Side-chain changes in a nanobody against an SRPBCC domain protein

The starting design was a nanobody modelled against an SRPBCC domain-containing protein from Ornithinimicrobiaceae, with CDR3 reaching into a cluster of aromatic residues and CDR2 lying along a helix. All structures and changes in binding described here came from computation, not experiment. Residues are numbered sequentially along each chain, without an antibody scheme.

Target: MPVAAPPGGPIVTTNHTPVDDFTELVVHQQVAAPIADVWAAWTTVEGLVRWWWPHWPDTIYEMEAISGGRWSARSEEGQTGVEGEVVSVDEPHVLELTWRWDSEDSEDAVRVELAEIDGGTSVTVRHRTPSSGQDDYRQGWEFVLGNLQAALEAEAGAEAAT

Starting nanobody: EVQLAESGGGLVEPGGSLRLSCAASGRTISGLVMGWGRQAPGKQRELVATIYVNGGTKYVDSVKGRFTISRDNAKNTVYLQMNSLKPEDTAVYYCNAVFLGRRFTVKESWGQGTQVTVSS

Here is the predicted structure of the unmutated complex.
Amino acid sequence: MPVAAPPGGPIVTTNHTPVDDFTELVVHQQVAAPIADVWAAWTTVEGLVRWWWPHWPDTIYEMEAISGGRWSARSEEGQTGVEGEVVSVDEPHVLELTWRWDSEDSEDAVRVELAEIDGGTSVTVRHRTPSSGQDDYRQGWEFVLGNLQAALEAEAGAEAAT
Amino acid sequence: EVQLAESGGGLVEPGGSLRLSCAASGRTISGLVMGWGRQAPGKQRELVATIYVNGGTKYVDSVKGRFTISRDNAKNTVYLQMNSLKPEDTAVYYCNAVFLGRRFTVKESWGQGTQVTVSS
């Protein structure tokens, strides 16, 4: 069971499951934006472009947010790509994905959970991986979720001003 | 690889203002998360201001309302406007660039720093 995050920042917890030799990290982020906007940021190409890999503007995204759909992000400039299947969708609360880096055999499972909270949306990412790169995943999720928060909070402020 | 060069530090009286600049080279900053950290004597470096690709900003509580981070992507430069300066703001100020590398690896660069001294 992951440990609940304290307010204000991402926390990573690690679980061991007896069936698979996987570990699970859990990252939390609060975003001062409506759950529908956070959901769209995760489930549309137009959303992903704004926060996932903005430092590689050549990134091509796919996101078919339905069970059995495909998702991917791939950048020639970054010489990197990740892809998978959308396992399940429970809009606007749950998105489950598989996750596989180009040229690697390991397949990870990612579950995104959104919940309304006072003043915004709670985002929880659960990433199960057999790989030894857990520190990289923690830091990477903290980085991109910070981008998500900043993008959506700037947009919310802009809408309020109009 | 990105190289960062800070300027604009100096000596200023309490209540005064300074504007720090951070010129970046080696790559464009348009897709990078940029920031300013500071290190006071005997203390660890703390990040005090962050500006994201989409223009969103974050500040630590001790500088909110007094400091403003901004970016000019055409000039490949990040700024920190510091108003209502206090002696507690005395520190070496460092520019910071953060981006995601391959496999979610976080890459981080810091400049050499510029001294800000707030004193009567």

In CDR3, Phe104 sat among the target's Trp52, Trp99, Trp101, Tyr137, Gly140, Trp141 and Val144, with Arg103 beside it reaching target Glu104. The binder's Val33, Val98 and Leu100 gathered around target Phe143, while CDR1 and CDR3 both met the loop carrying target His55. Each mutant was made from the current lead, initially this design, and compared with it.

At first look, Leu100Phe seemed to hurt predicted binding badly. This CDR3 leucine had rested against target Phe143 and hydrogen-bonded through its backbone to His55. The mutant could not be placed reliably on the target, so its contacts were unknown, but a rigid aromatic ring may have been too bulky here.

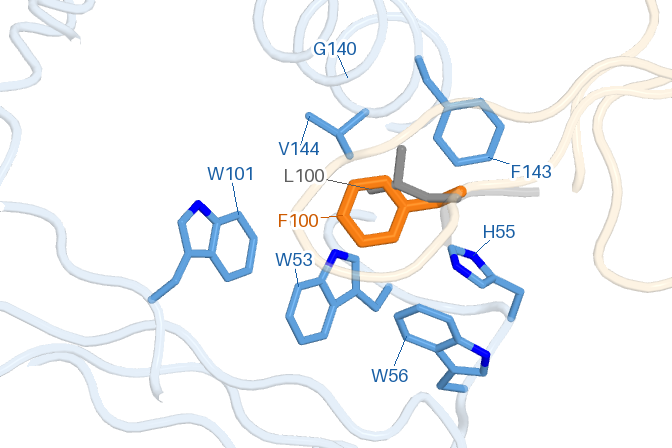
Leu100Phe near target His55, Trp56 and Phe143, with the old side chain in gray, the new one in orange and target residues in blue. Only one of the repeated predictions is pictured each time, with dashes for its possible hydrogen bonds; a bond that most other predictions lack is treated as absent in the text.

Tyr52Leu was predicted to bind as well as the current lead. In CDR2, the tyrosine had covered target Gly146, Asn147 and Ala150, whereas leucine reached only Ala150. The ring's wider coverage apparently added little, and with nothing gained, tyrosine stayed.

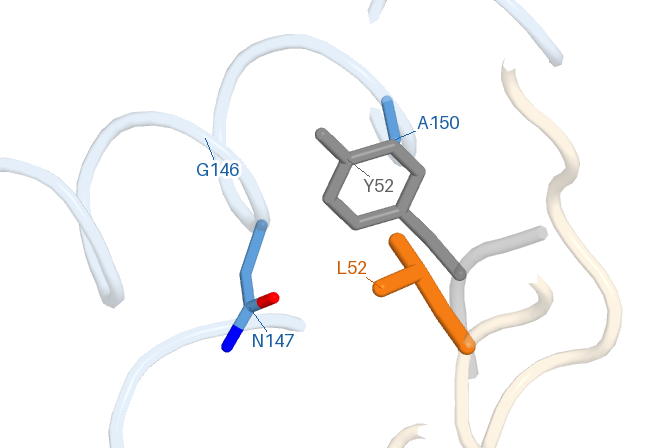
Tyr52Leu beside target Gly146, Asn147 and Ala150.

Arg102Thr came out of the modelling likely on par with the current lead and was not kept. Threonine preserved this CDR3 position's contact with target Thr80 but lost the hydrogen bond to the Gln79 backbone, suggesting that bond was dispensable. Binder Leu100 also picked up side-chain contact with target His55.

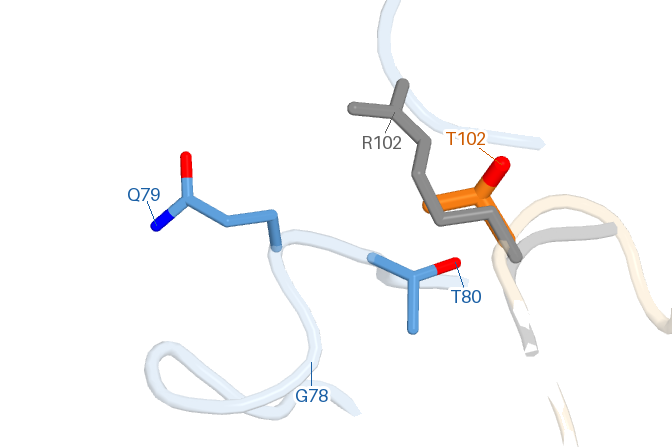
Arg102Thr beside target Gly78, Gln79 and Thr80.

Val33Leu amounted to a neutral change in predicted binding, and valine remained. Either side chain in this CDR1 position leaned on target Phe143, and binder Leu100 again gained contact with His55. The extra hydrocarbon found no new partner.

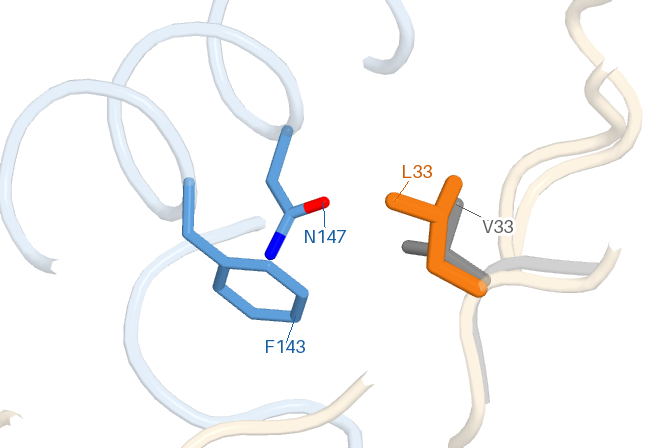
Val33Leu near target Phe143 and Asn147.

With Arg103Ser, binding would probably be severely compromised. The arginine had lain against target Trp101, formed a salt bridge with Glu104 and hydrogen-bonded to Tyr137. No trustworthy arrangement emerged for the mutant, plausibly because serine has neither the reach nor the charge to do those jobs.

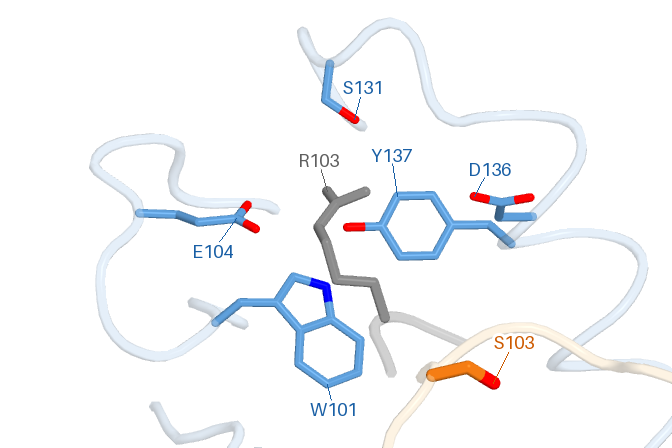
Arg103Ser laid onto the earlier design's pose, near target Trp101, Glu104 and Tyr137.

Phe99Leu seemed to help binding in the prediction. The CDR3 phenylalanine had pressed against target His55, while leucine only grazed Phe143. Binder Leu100 gained contact with His55, and binder Gly31 lost its backbone hydrogen bond to that residue. Removing the ring may have let the loops settle better, but the Leu100 contact had also appeared in neutral mutants and could not explain the gain alone. This became the current lead.

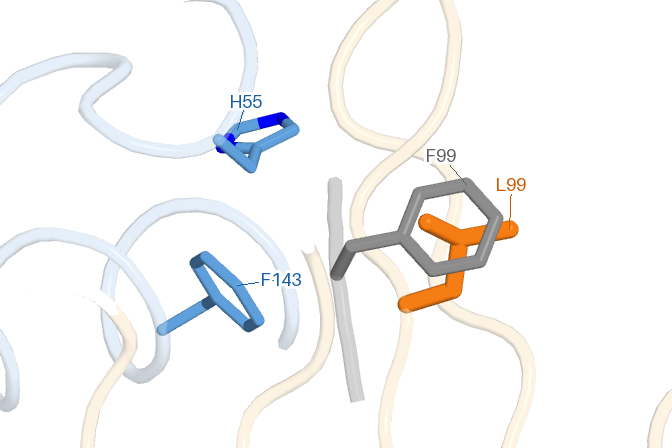
Phe99Leu near target His55 and Phe143.

Val33Ala + Arg103Gly was a far worse predicted binder than the current lead. Ala33 still met target Phe143, but Gly103 merely brushed Thr80 and Trp101. Gone were the arginine's salt bridges to Glu104 and, in this lead, Asp135, along with its hydrogen bond to Tyr137. Binder Leu100 also lost its backbone bond to His55. Given the serine result, removing arginine was the likelier cause, though the pair was not separated.

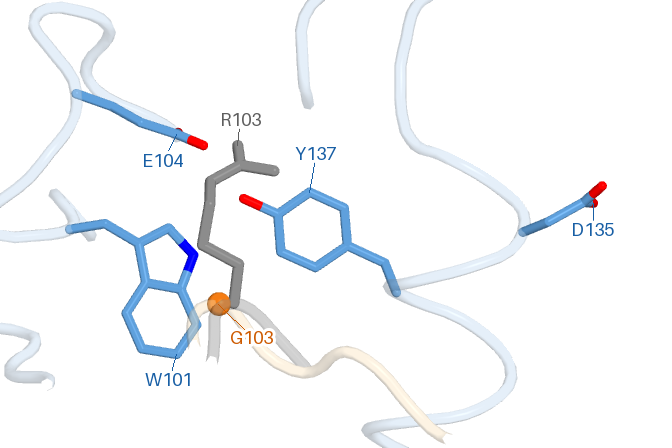
Arg103Gly near target Trp101, Glu104, Asp135 and Tyr137.

Lys58Gln + Phe104Val was modelled as likely much looser than the current lead. Lys58 in CDR2 had touched target Gln149, and Phe104 had filled the aromatic pocket. The mutant had no dependable position on the target. Valine would leave much of that pocket empty, which made it the natural suspect, although neither substitution was tested alone.

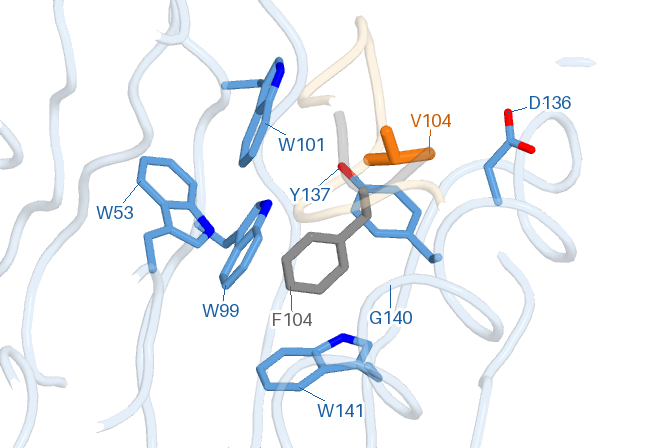
Phe104Val among target Trp99, Trp101, Tyr137 and Trp141.

Val98Ala was a predicted improvement and became the current lead. Alanine kept the contact with target Phe143, and binder Val106, further along CDR3, now reached that ring too. The substitution may have let the loop close around Phe143 differently, which need not mean that the position required a small residue.

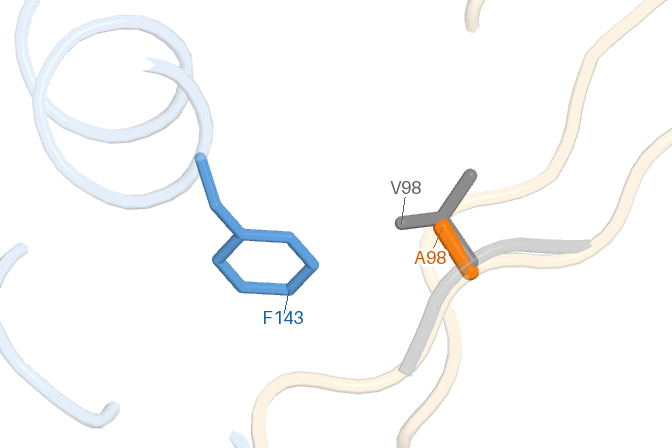
Val98Ala beside target Phe143.

With Arg102Pro, binding would probably be compromised. Like threonine before it, proline retained contact with target Thr80 and lost the hydrogen bond to Gln79. Since threonine had been tolerated, the cost more likely came from proline constraining the backbone just ahead of binder Arg103 and Phe104.

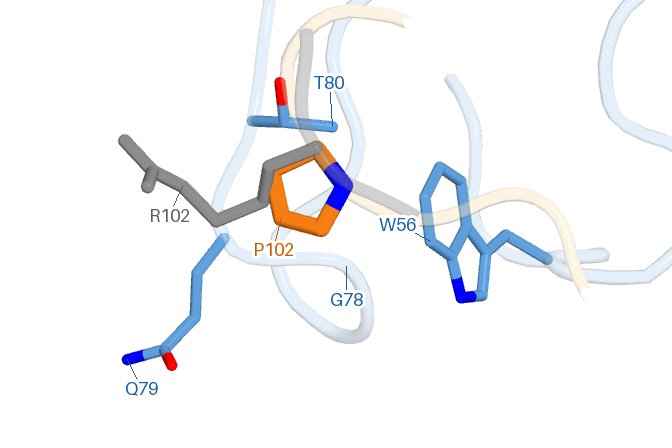
Arg102Pro near target Trp56, Gln79 and Thr80.

Ser30Gly seemed neutral for predicted binding and was left behind. Neither residue at this CDR1 position made a lasting contact with the target, so there was little to gain or lose.

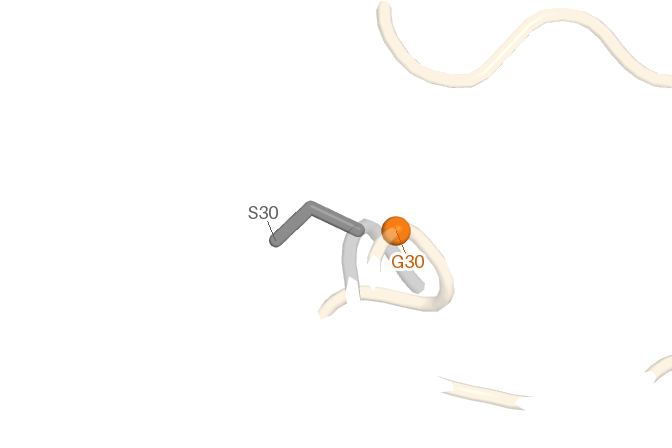
Ser30Gly, with no target residue close enough to draw.

Val33Arg + Ala98Lys was predicted to be a better binder than the current lead, and replaced it. Arg33 kept the contact with target Phe143 and added hydrogen bonds to its backbone and to Asn147. Lys98 also lay against Phe143, and binder Val53 gained contact with His55. Both new side chains can lay a long hydrocarbon stem against a ring while leaving a charged tip free for polar partners. That may have suited this patch, but the credit belonged to the pair.

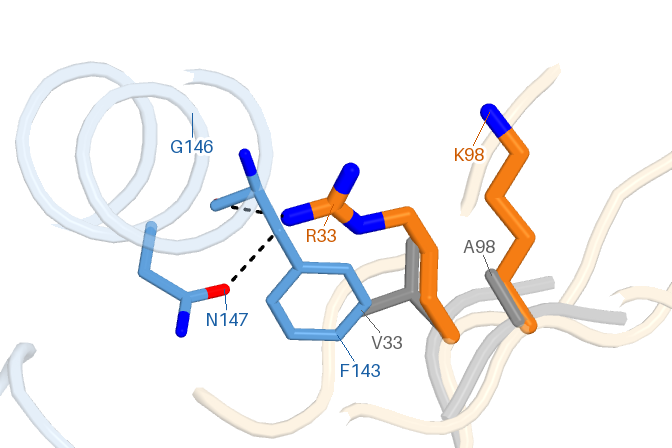
Val33Arg + Ala98Lys near target Phe143, Gly146 and Asn147.

Gly56Ile + Arg102Pro came out likely far looser than the current lead. In CDR2, glycine had only skimmed target Ala150, whereas isoleucine contacted both Ala150 and Ala154. Binder Asn54 and Lys58 gained hydrogen bonds to the Ala150 backbone and Gln149, respectively. However, Pro102 again lost the bond to Gln79, and binder Val53 and Val106 let go of His55 and Phe143. Proline had already been unfavorable alone, but isoleucine's share was unresolved, and the added CDR2 contacts did not rescue the pair.

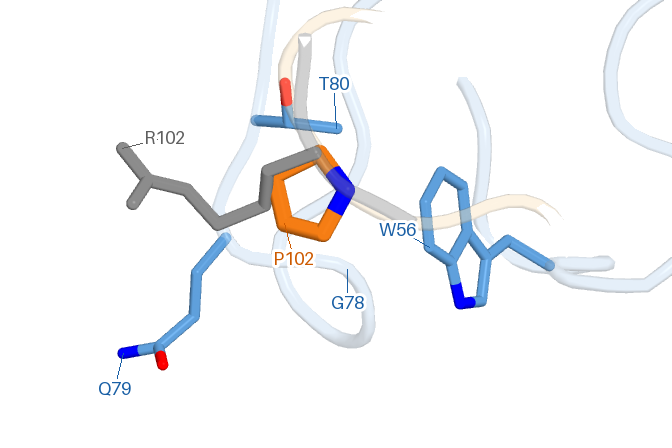
Arg102Pro near target Trp56, Gly78, Gln79 and Thr80.

Lys58Thr + Lys107Glu amounted to no real change in predicted binding and was not adopted. Threonine gave up Lys58's faint touch on target Gln149, while position 107 in CDR3 had no stable target contact with either charge. Both positions appeared peripheral, which strengthened the suspicion that Phe104Val had caused the earlier loss.

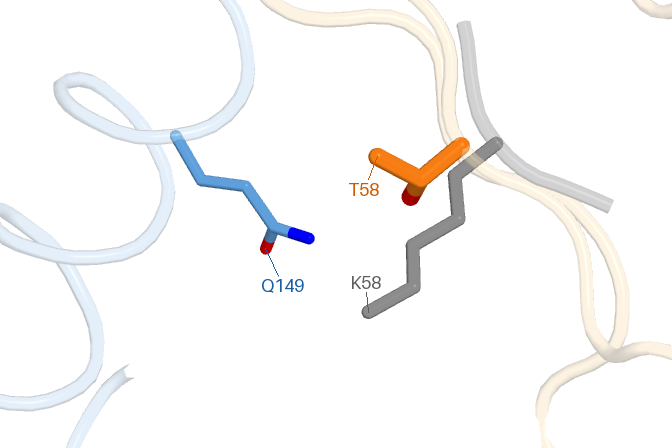
Lys58Thr near target Gln149.

With Leu100Thr, binding would probably be greatly weakened. Threonine kept the backbone hydrogen bond to target His55 and still touched His55 and Phe143. Binder Lys58 gained a hydrogen bond to Gln149 and Leu99 reached His55, while Val53 and Val106 lost His55 and Phe143, respectively. These exchanges did not readily explain so large a drop. Together with the phenylalanine result, it suggested that the site needed leucine's particular size and hydrophobic shape.

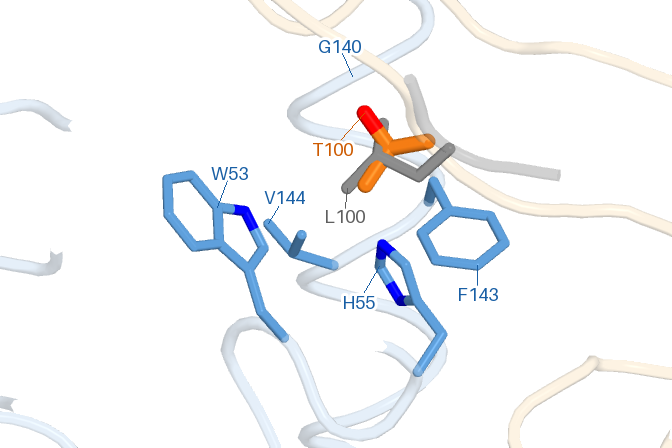
Leu100Thr near target Trp53, His55, Phe143 and Val144.

The best design overall was the lead carrying Val33Arg + Val98Lys + Phe99Leu, with position 98 having passed through alanine. It was predicted to bind far better than the starting nanobody, and its interface was modelled with confidence.

Final nanobody: EVQLAESGGGLVEPGGSLRLSCAASGRTISGLRMGWGRQAPGKQRELVATIYVNGGTKYVDSVKGRFTISRDNAKNTVYLQMNSLKPEDTAVYYCNAKLLGRRFTVKESWGQGTQVTVSS

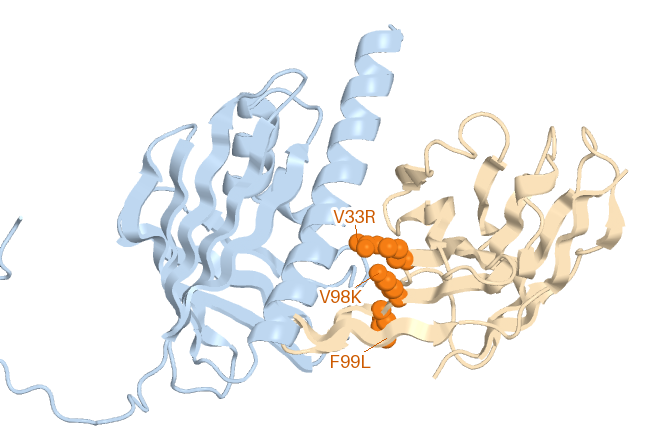
The whole final complex, with the target in pale blue, the binder in pale orange and side chains that differ from the start as orange spheres.

For this target, the predictions favored a binder anchored by CDR3: leucine at 100 against target His55 and Phe143, a long, positively charged arginine at 103 reaching Trp101, Glu104 and Tyr137, and, by inference from a double mutant, a large aromatic at 104 in the tryptophan-rich pocket. Around target Phe143 they favored Arg33 and Lys98 together, with the arginine also bonding to Asn147, and they preferred leucine to phenylalanine at 99. Binder positions 30, 52, 58 and 107 showed some latitude, as did 102 with threonine. They argued against phenylalanine or threonine at 100, proline at 102, and shortening the side chain at 103 or, probably, 104.